# Shaping a minibinder against ribosomal RNA small subunit methyltransferase I

A helical leucine with charged neighbors on both sides marks this site on the target, ribosomal RNA small subunit methyltransferase I from Syntrophobacteraceae. A 94-residue minibinder lays its β-strands across it. Every structure and outcome here is computed, and none has been measured.

Target sequence: MVSYHDHNARQRGEQLLEKLASGRSIALVTDAGTPGISDPGKLLIEAALQKGIEPVAIPGPTALIAALVVSGLPPQPFVFLGFPPARGAERRRFFEKYARMTLTLVLYESPKRLEKTLLDILGTWGERRIAVARELTKMHEEIFRGSIAEAVSHFTGEVRGELTLVVEGAGPAMGVDFKSGPDTETPGPGPEGFGQDTSDWRDELKSMLTGGLSSKEAASAIARRFDLPRRVVYQAALAMKKE

Starting binder: MSEEEFTEEEIEEVIREALRRREEARRRGLEEAVVHYRLRSGDVEAAILVRGRKVTALARRLSTDAEIIVKLFPDGRVKIRNYDDDSERVRRLR

Predicted starting complex, target first:
């Protein structure tokens, strides 16, 4: 078994390609699901294709799909982001780049970095529904479902095994999915997470209800747009319907 | 002390801001709040999560990527985890 990663990829890749060109078969194995998704495996596959060598995929268990299926979040379409950067400033910029993605997002993470990553996601993407899946094997499987803030409280540094994070996409662009209504205030992306002026949102809420949106649909749209707790807006929507 | 380490003054600033935000959330009746804060130097930022009486802050030095997590517990303990040397210490609020 030969180690293969980014900083030795040229040297190791040339050795492996020489063996392939001589007629040897090489198996690429990774703990993080399907080989070839990570940067080192991608480089080898690209080089093999350039030399006319046909890679063969061997299907196996995929942690991201398993986590997605049991997450309770929309399983398709989704975006797989892999491991976020280890360096804190680079990691924050990475998350900021995807802050407006409306599709379900899937990440891999290590136990050591989980708490920092959850806090960075919370600080860049805001509060979202999240599932955190650990060791999705046949024998031992653990999945947490809740808010990101709840996940921070739940995972206190004694986690073992690689993790898959399934995170809700931004905003109500995916429709009004209230499988379990949020009970917590969702912070905005700005530096001050406490409430905003709410006077205009009531007029827009009334307009949406008059236009035929359900109370649930209108409340979700307004809560996201004006950075308000959904339950507050929903109660207002119910009150407006009685008028 | 190296530029990569968090000074005791920086850690105390994070703790003071965490306490301030906890009291602010309590006064507003908020069960949860997330605040981004920049220390006086401008080179350190913190994301501060208040949930009930517990506060968790991730502080990061922008110039070096040094990171610590500071936790305030309801019982008055303060836990500080330093990711530069993988160390952890616990103290009590005064």
């Amino acid at each position: 078994m030969v180690s293969y990663h980014d900083h030795n990829a040229r040297q190791r890749g040339e050795q492996l390609l020489e063996k392939l060109a001589s007629g040897r078969s090489i198996a690429l194995v990774t703990d993080a699901g399907t080989p070839g998704i990570s940067d080192p495996g991608k480089l080898l596959i690209e080089a093999a294709l350039q030399k006319g060598i046909e890679p063969v995929a061997i299907p196996g268990p995929t942690a991201l799909i398993a986590a997605l299926v049991v997450s309770g979040l929309p399983p398709q379409p989704f975006v797989f982001l892999g491991f976020p950067p280890a360096r804190g400033a680079e990691r924050r910029r990475f998350f900021e780049k995807y802050a407006r993605m409306t599709l379900t997002l899937v990440l891999y993470e290590s136990p050591k970095r989980l708490e920092k990553t959850l806090l960075d996601i919370l600080g860049t993407w805001g509060e979202r529904r999240i599932a955190v899946a650990r060791e999705l094997t046949k024998m031992h499987e653990e999945i947490f479902r809740g808010s990101i803030a709840e996940a921070v409280s739940h995972f206190t540094g004694e986690v073992r095994g690689e993790l898959t994070l399934v995170v809700e996409g931004a905003g109500p662009a995916m429709g009004v999915d209230f499988k379990s209504g949020p009970d917590t205030e969702t912070p905005g992306p700005g530096p001050e997470g406490f409430g905003q002026d709410t006077s205009d949102w009531r007029d827009e809420l009334k307009s949406m209800l008059t236009g035929g949106l359900s109370s649930k649909e209108a409340a979700s749209a307004i809560a996201r747009r004006f950075d308000l707790p959904r339950r507050v807006v929903y109660q207002a929507a119910l009150a407006m319907k009685k008028e | 002390m190296s530029e990569e380490e968090f000074t005791e003054e920086e850690i105390e600033e994070v703790i003071r801001e965490a306490l301030r935000r906890r009291e602010e959330a309590r006064r507003r009746g908020l069960e949860e709040a997330v605040v981004h804060y920049r220390l006086r130097s401008g080179d350190v930022e913190a994301a501060i999560l208040v949930r009930g009486r517990k506060v968790t802050a991730l502080a990061r030095r922008l110039s070096t990527d040094a990171e610590i997590i500071v936790k305030l517990f309801p019982d008055g303990r303060v836990k500080i985890r330093n990711y530069d040397d993988d160390s952890e210490r616990v103290r009590r609020l005064r």

At the start, binder Thr56, Leu58 and Ile69 cover that leucine, target Leu119, while charged binder residues meet target Arg87, Arg91, Arg92, Glu115, Lys116 and Asp120. Each trial mutates the baseline, meaning the best design so far, and is compared with it.

## Polar positions on strands 1 and 2

Trial 1, Glu45Met on strand 2, ranks lower than the starting design. Binder Glu45 forms a salt bridge with target Arg92, whereas the methionine variant cannot be placed reliably. Removing a polar partner from that arginine is the likely cost, and Glu45 stays.

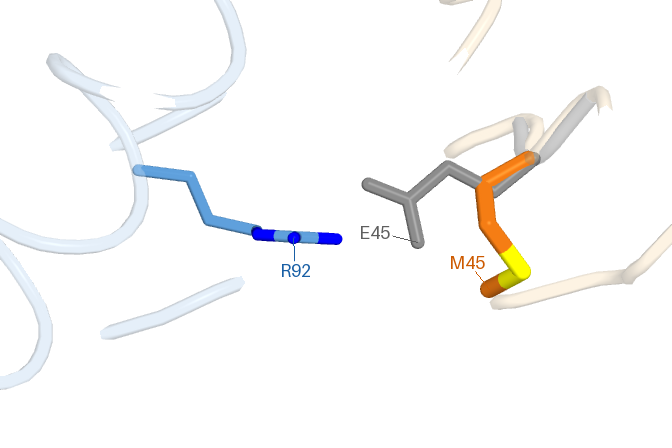
Glu45Met laid onto the earlier pose near target Arg92, with the old side chain gray, the new one orange and the target's residues blue. Each close-up shows one of several predicted models, with close polar atoms joined by dashes; only those that persist from model to model count as bonds in the text.

Trial 2, His36Asn on strand 1, is predicted to bind more tightly. The histidine has no consistent partner. In a shifted pose, the asparagine hydrogen-bonds to target Arg92 and to the backbone of target Gly123, against which it also rests. A compact amide can both donate and accept hydrogen bonds, which plausibly suits this spot. Asn36 joins the baseline.

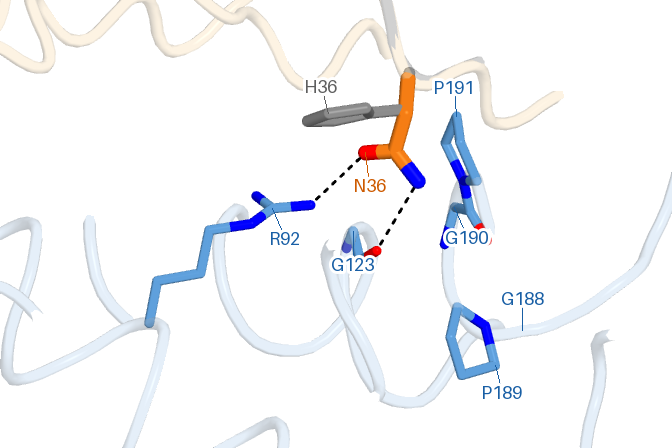
His36Asn, with the old binder laid onto the new pose, near target Arg92, Gly123 and Gly188 through Pro191.

With Glu32Gln, also on strand 1, predicted affinity falls sharply in trial 3. Binder Glu32 lies close to target Glu127, so neutralizing it might seem to relieve repulsion, yet the variant has no dependable pose. The contacts do not explain this, and Glu32 remains.

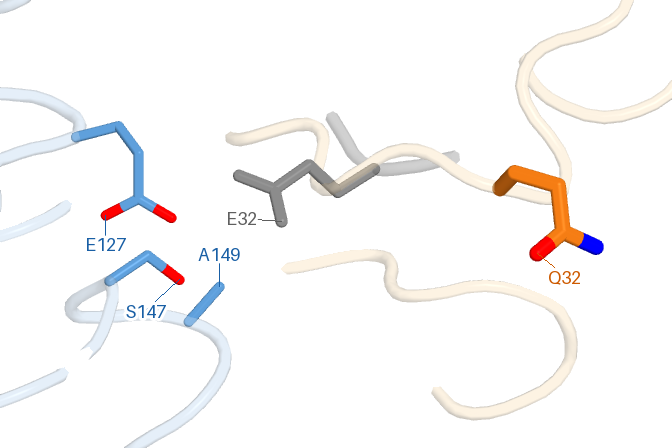
Glu32Gln laid onto the earlier pose, with target Glu127, Ser147 and Ala149.

## Strands 3 and 4 over target Lys116

Trial 4 makes Glu67Leu on strand 4, and the calculation strongly disfavors it. Binder Glu67 forms salt bridges with target Arg91 and Lys116, despite the nearby negative charge of target Asp120. Leucine offers those basic groups no charge partner, which may be why no convincing complex emerges. The baseline keeps its glutamate.

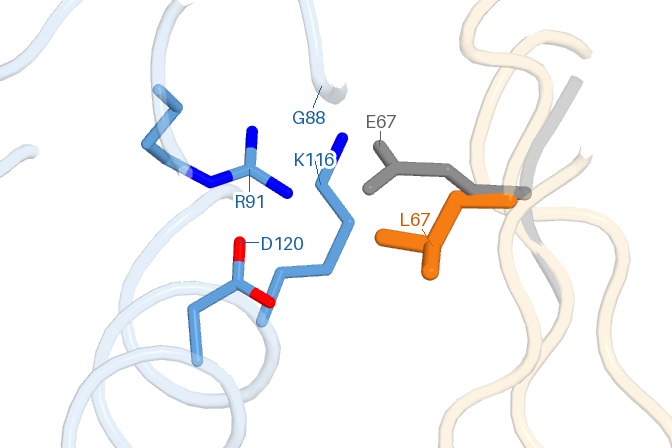
Glu67Leu laid onto the earlier pose, with target Gly88, Arg91, Lys116 and Asp120.

In trial 5, Leu58Phe on strand 3, the modelled interface deteriorates. Binder Leu58 sits against target Lys116 and Leu119; phenylalanine keeps these contacts and reaches target Asp120. The pose moves, and binder Tyr83 gains a hydrogen bond to target Glu115. However, binder Asn36 and Arg60 lose their hydrogen bonds to target Arg92 and the Gly88 backbone, respectively, and binder Arg51 loses a salt bridge to target Glu150. The bulkier ring seems to disturb the wider fit, so Leu58 stays.

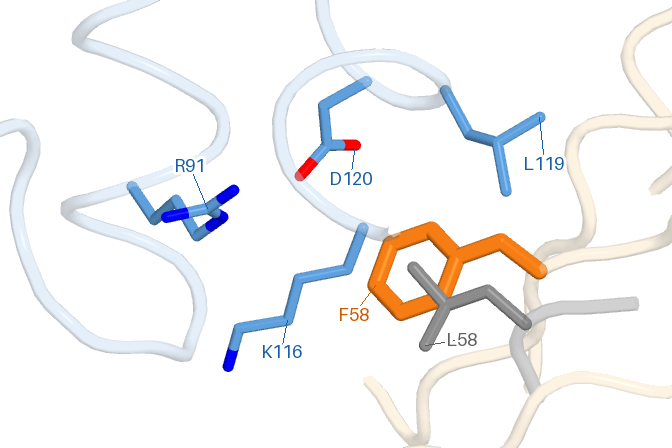
Leu58Phe with target Arg91, Lys116, Leu119 and Asp120.

## Helix 1 and the loop after strand 3

Trial 6, Arg28Tyr on binder helix 1, ranks far lower. The arginine only grazes target Glu185, while the tyrosine lies against target Met208 in a shifted pose. That contact is outside the main site and might compete with it, though this is uncertain. The mutation is dropped.

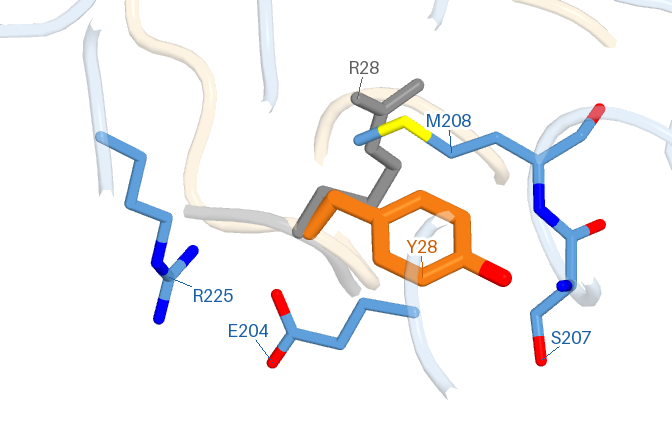
Arg28Tyr, with the old binder laid onto the new pose, near target Glu204, Ser207, Met208 and Arg225.

Arg28Lys, in trial 7, leaves predicted affinity about the same. The pose shifts, and lysine finds no lasting partner to replace the faint contact with target Glu185. That contact appears dispensable, and a flexible, positive side chain may be enough here. The baseline retains Arg28.

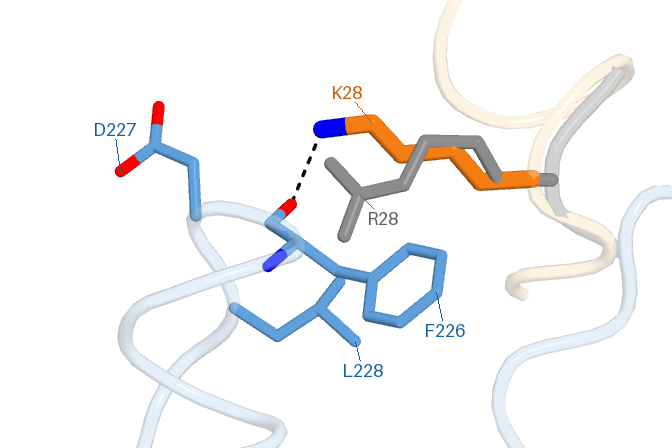
Arg28Lys, with the old binder laid onto the new pose, near target Phe226, Asp227 and Leu228.

Trial 8, Ser63Leu in the binder's loop, is predicted to bind more weakly. Neither residue holds a contact with the target, and the shifted pose even gains the hydrogen bond from binder Tyr83 to target Glu115. The contacts leave the loss unexplained; perhaps the loop prefers a small polar residue. Ser63 is kept.

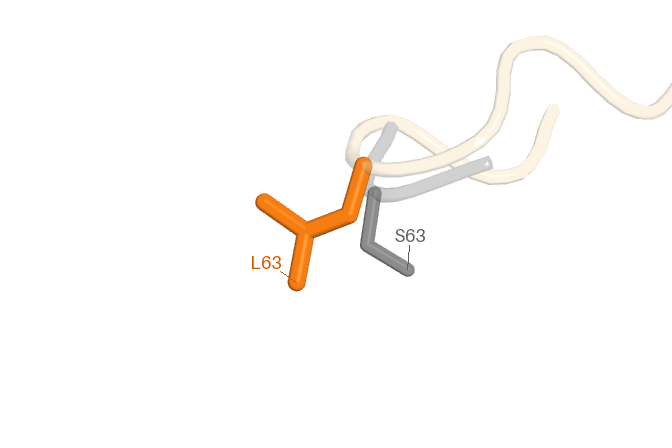
Ser63Leu, with the old binder laid onto the new pose and no target residue near enough to draw.

Next door, Leu62Val ranks about level with the baseline in trial 9. Neither side chain steadily engages the target, which probably accounts for the tolerance. The pose shifts and binder Tyr83 again bonds to target Glu115, without evident benefit. Leu62 stays.

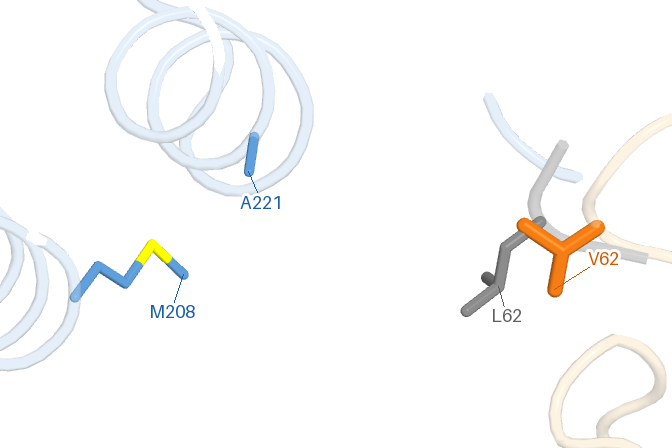
Leu62Val with target Met208 and Ala221.

## Strand 4 beside target Arg91

Trial 10 introduces Glu67Lys, and predicted affinity falls steeply. A positive charge replaces the acid that paired with target Arg91 and Lys116, and no trustworthy pose results. Repulsion from these residues presumably outweighs any attraction to target Asp120. The baseline is unchanged.

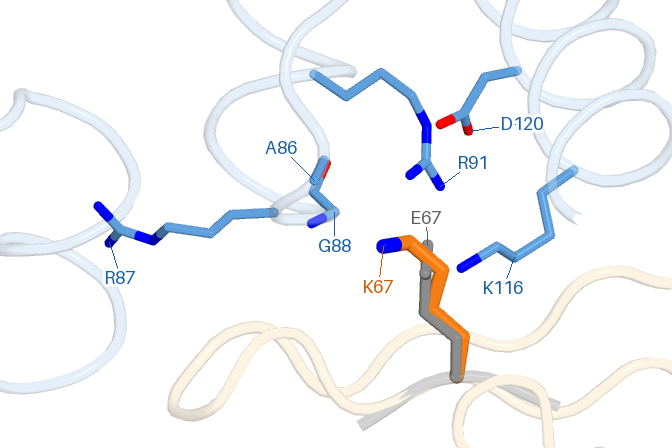
Glu67Lys laid onto the earlier pose, with target residues including Arg87, Arg91, Lys116 and Asp120.

Glu67Asp, trial 11, is disfavored by the calculation, though less than leucine or lysine. Aspartate keeps the salt bridge to target Lys116 but loses target Arg91. As the pose adjusts, binder Asp84 pairs with target Lys116 and binder Tyr83 with target Glu115, while binder Asn36 and Arg60 lose their hydrogen bonds to target Arg92 and Gly88. Together, these variants suggest that position 67 needs both negative charge and glutamate's reach. Glu67 remains.

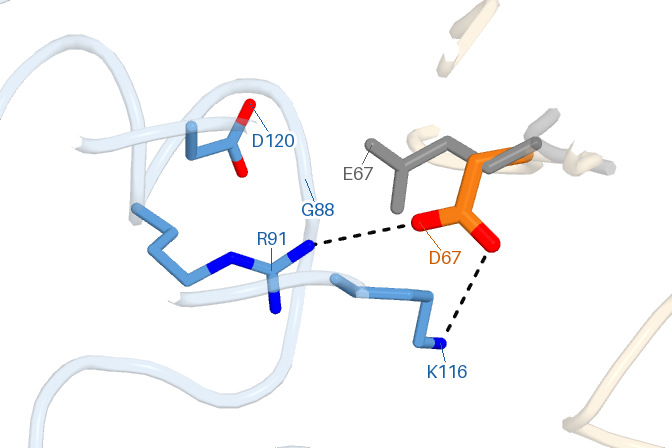
Glu67Asp with target Gly88, Arg91, Lys116 and Asp120.

## The sheet face along strands 1 to 3

With Ala47Thr on strand 2, the modelled interface improves greatly in trial 12. Alanine merely brushes target Arg92, Leu119 and Gly123, whereas threonine hydrogen-bonds to Arg92. The shifted pose gains the bond from binder Tyr83 to target Glu115 and loses the salt bridge from binder Arg51 to target Glu150. Since the Tyr83 bond also appears in lower-ranked variants, the new hydroxyl is the likelier cause. Thr47 enters the baseline.

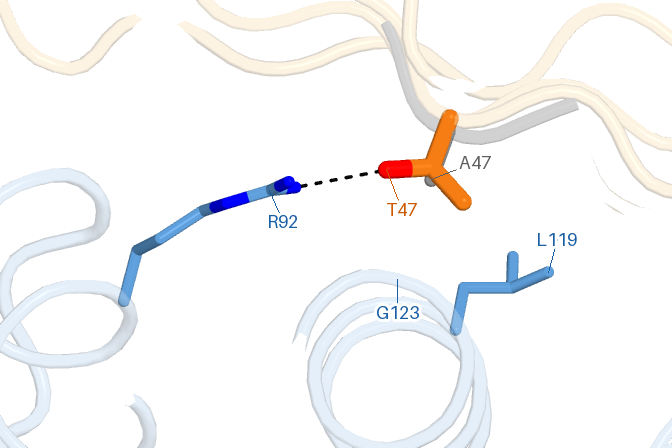
Ala47Thr, with the old binder laid onto the new pose, near target Arg92, Leu119 and Gly123.

Trial 13 makes Arg51Tyr on strand 2, and predicted affinity rises. Arginine lies against target Ala149 and Glu150 and hydrogen-bonds to target Ser153; tyrosine packs against that whole patch. The pose shifts, costing binder Arg60 and Tyr83 their hydrogen bonds to target Gly88 and Glu115. A flat ring on the helix surface apparently more than compensates, and Tyr51 is carried forward.

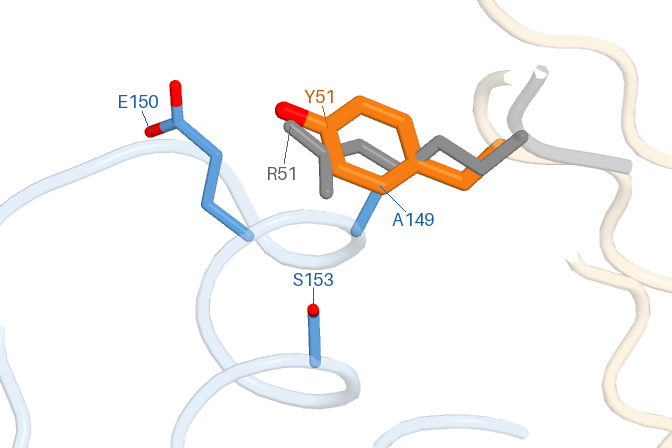
Arg51Tyr with target Ala149, Glu150 and Ser153.

Trial 14, Thr56Ser on strand 3, is predicted to bind much more weakly. Threonine touches target Leu119 and Val152, but serine keeps only Leu119 and the binder adopts a different pose. The missing methyl group probably helps seat the sheet on this hydrophobic patch. Thr56 stays.

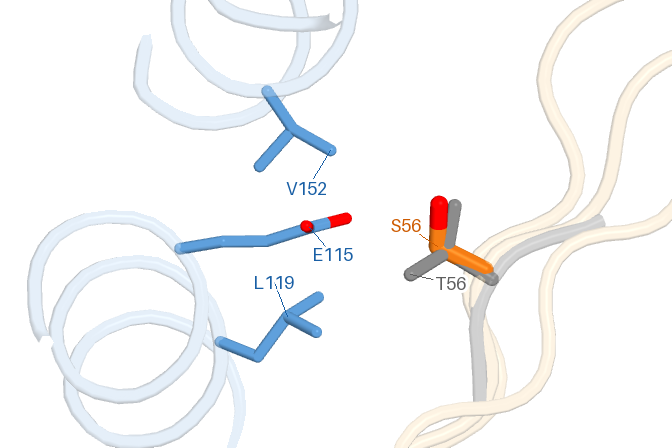
Thr56Ser, with the old binder laid onto the new pose, near target Glu115, Leu119 and Val152.

Val34Ile on strand 1 leaves the ranking essentially unchanged in trial 15. Either residue rests on target Leu122. In the shifted pose, binder Tyr83 regains its bond to target Glu115, while binder Leu49 loses contact with target Leu119. The extra carbon seems to bring no net advantage, so Val34 remains.

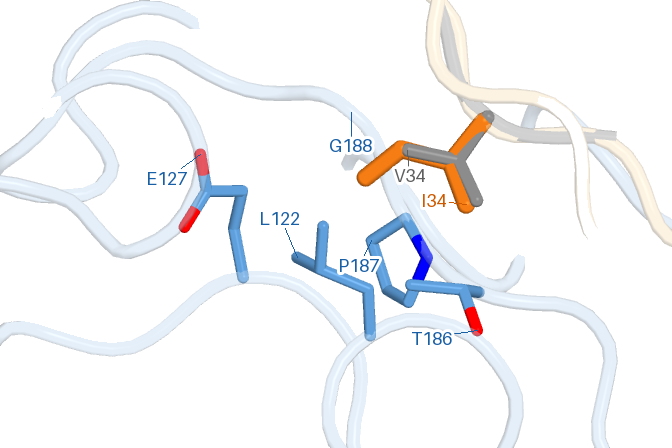
Val34Ile, with the old binder laid onto the new pose, near target Leu122, Glu127 and Thr186 through Gly188.

## The whole interface

The best design carries His36Asn + Ala47Thr + Arg51Tyr. It ranks far higher than the start, and its interface is predicted with confidence.

Final binder: MSEEEFTEEEIEEVIREALRRREEARRRGLEEAVVNYRLRSGDVEATILVYGRKVTALARRLSTDAEIIVKLFPDGRVKIRNYDDDSERVRRLR

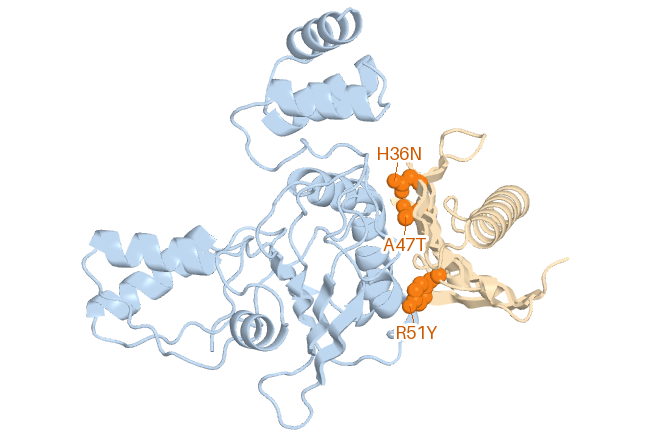
The final complex, with the target pale blue, the binder pale orange and the side chains that differ from the start as orange spheres.

The predictions favor compact hydrogen-bonding side chains facing target Arg92, supplied by binder Asn36 and Thr47. Over target Leu119, Leu122 and Val152, they favor modestly sized packing residues: binder Val34, Thr56 and Leu58, alongside the untested Leu49 and Ile69. Tyrosine at binder position 51 suits the target helix bearing Ala149, Glu150 and Ser153, and glutamate at binder position 67 spans target Arg91 and Lys116.

The calculation disfavors shortening, removing or reversing the acid at binder position 67, enlarging Leu58 to phenylalanine, and trimming Thr56 to serine. It also argues against tyrosine at binder position 28 and leucine at 63. Binder Glu32 and Glu45 each outrank the neutral replacement tried, even though Glu32 sits beside a like charge and Glu45 is not among the final contacts.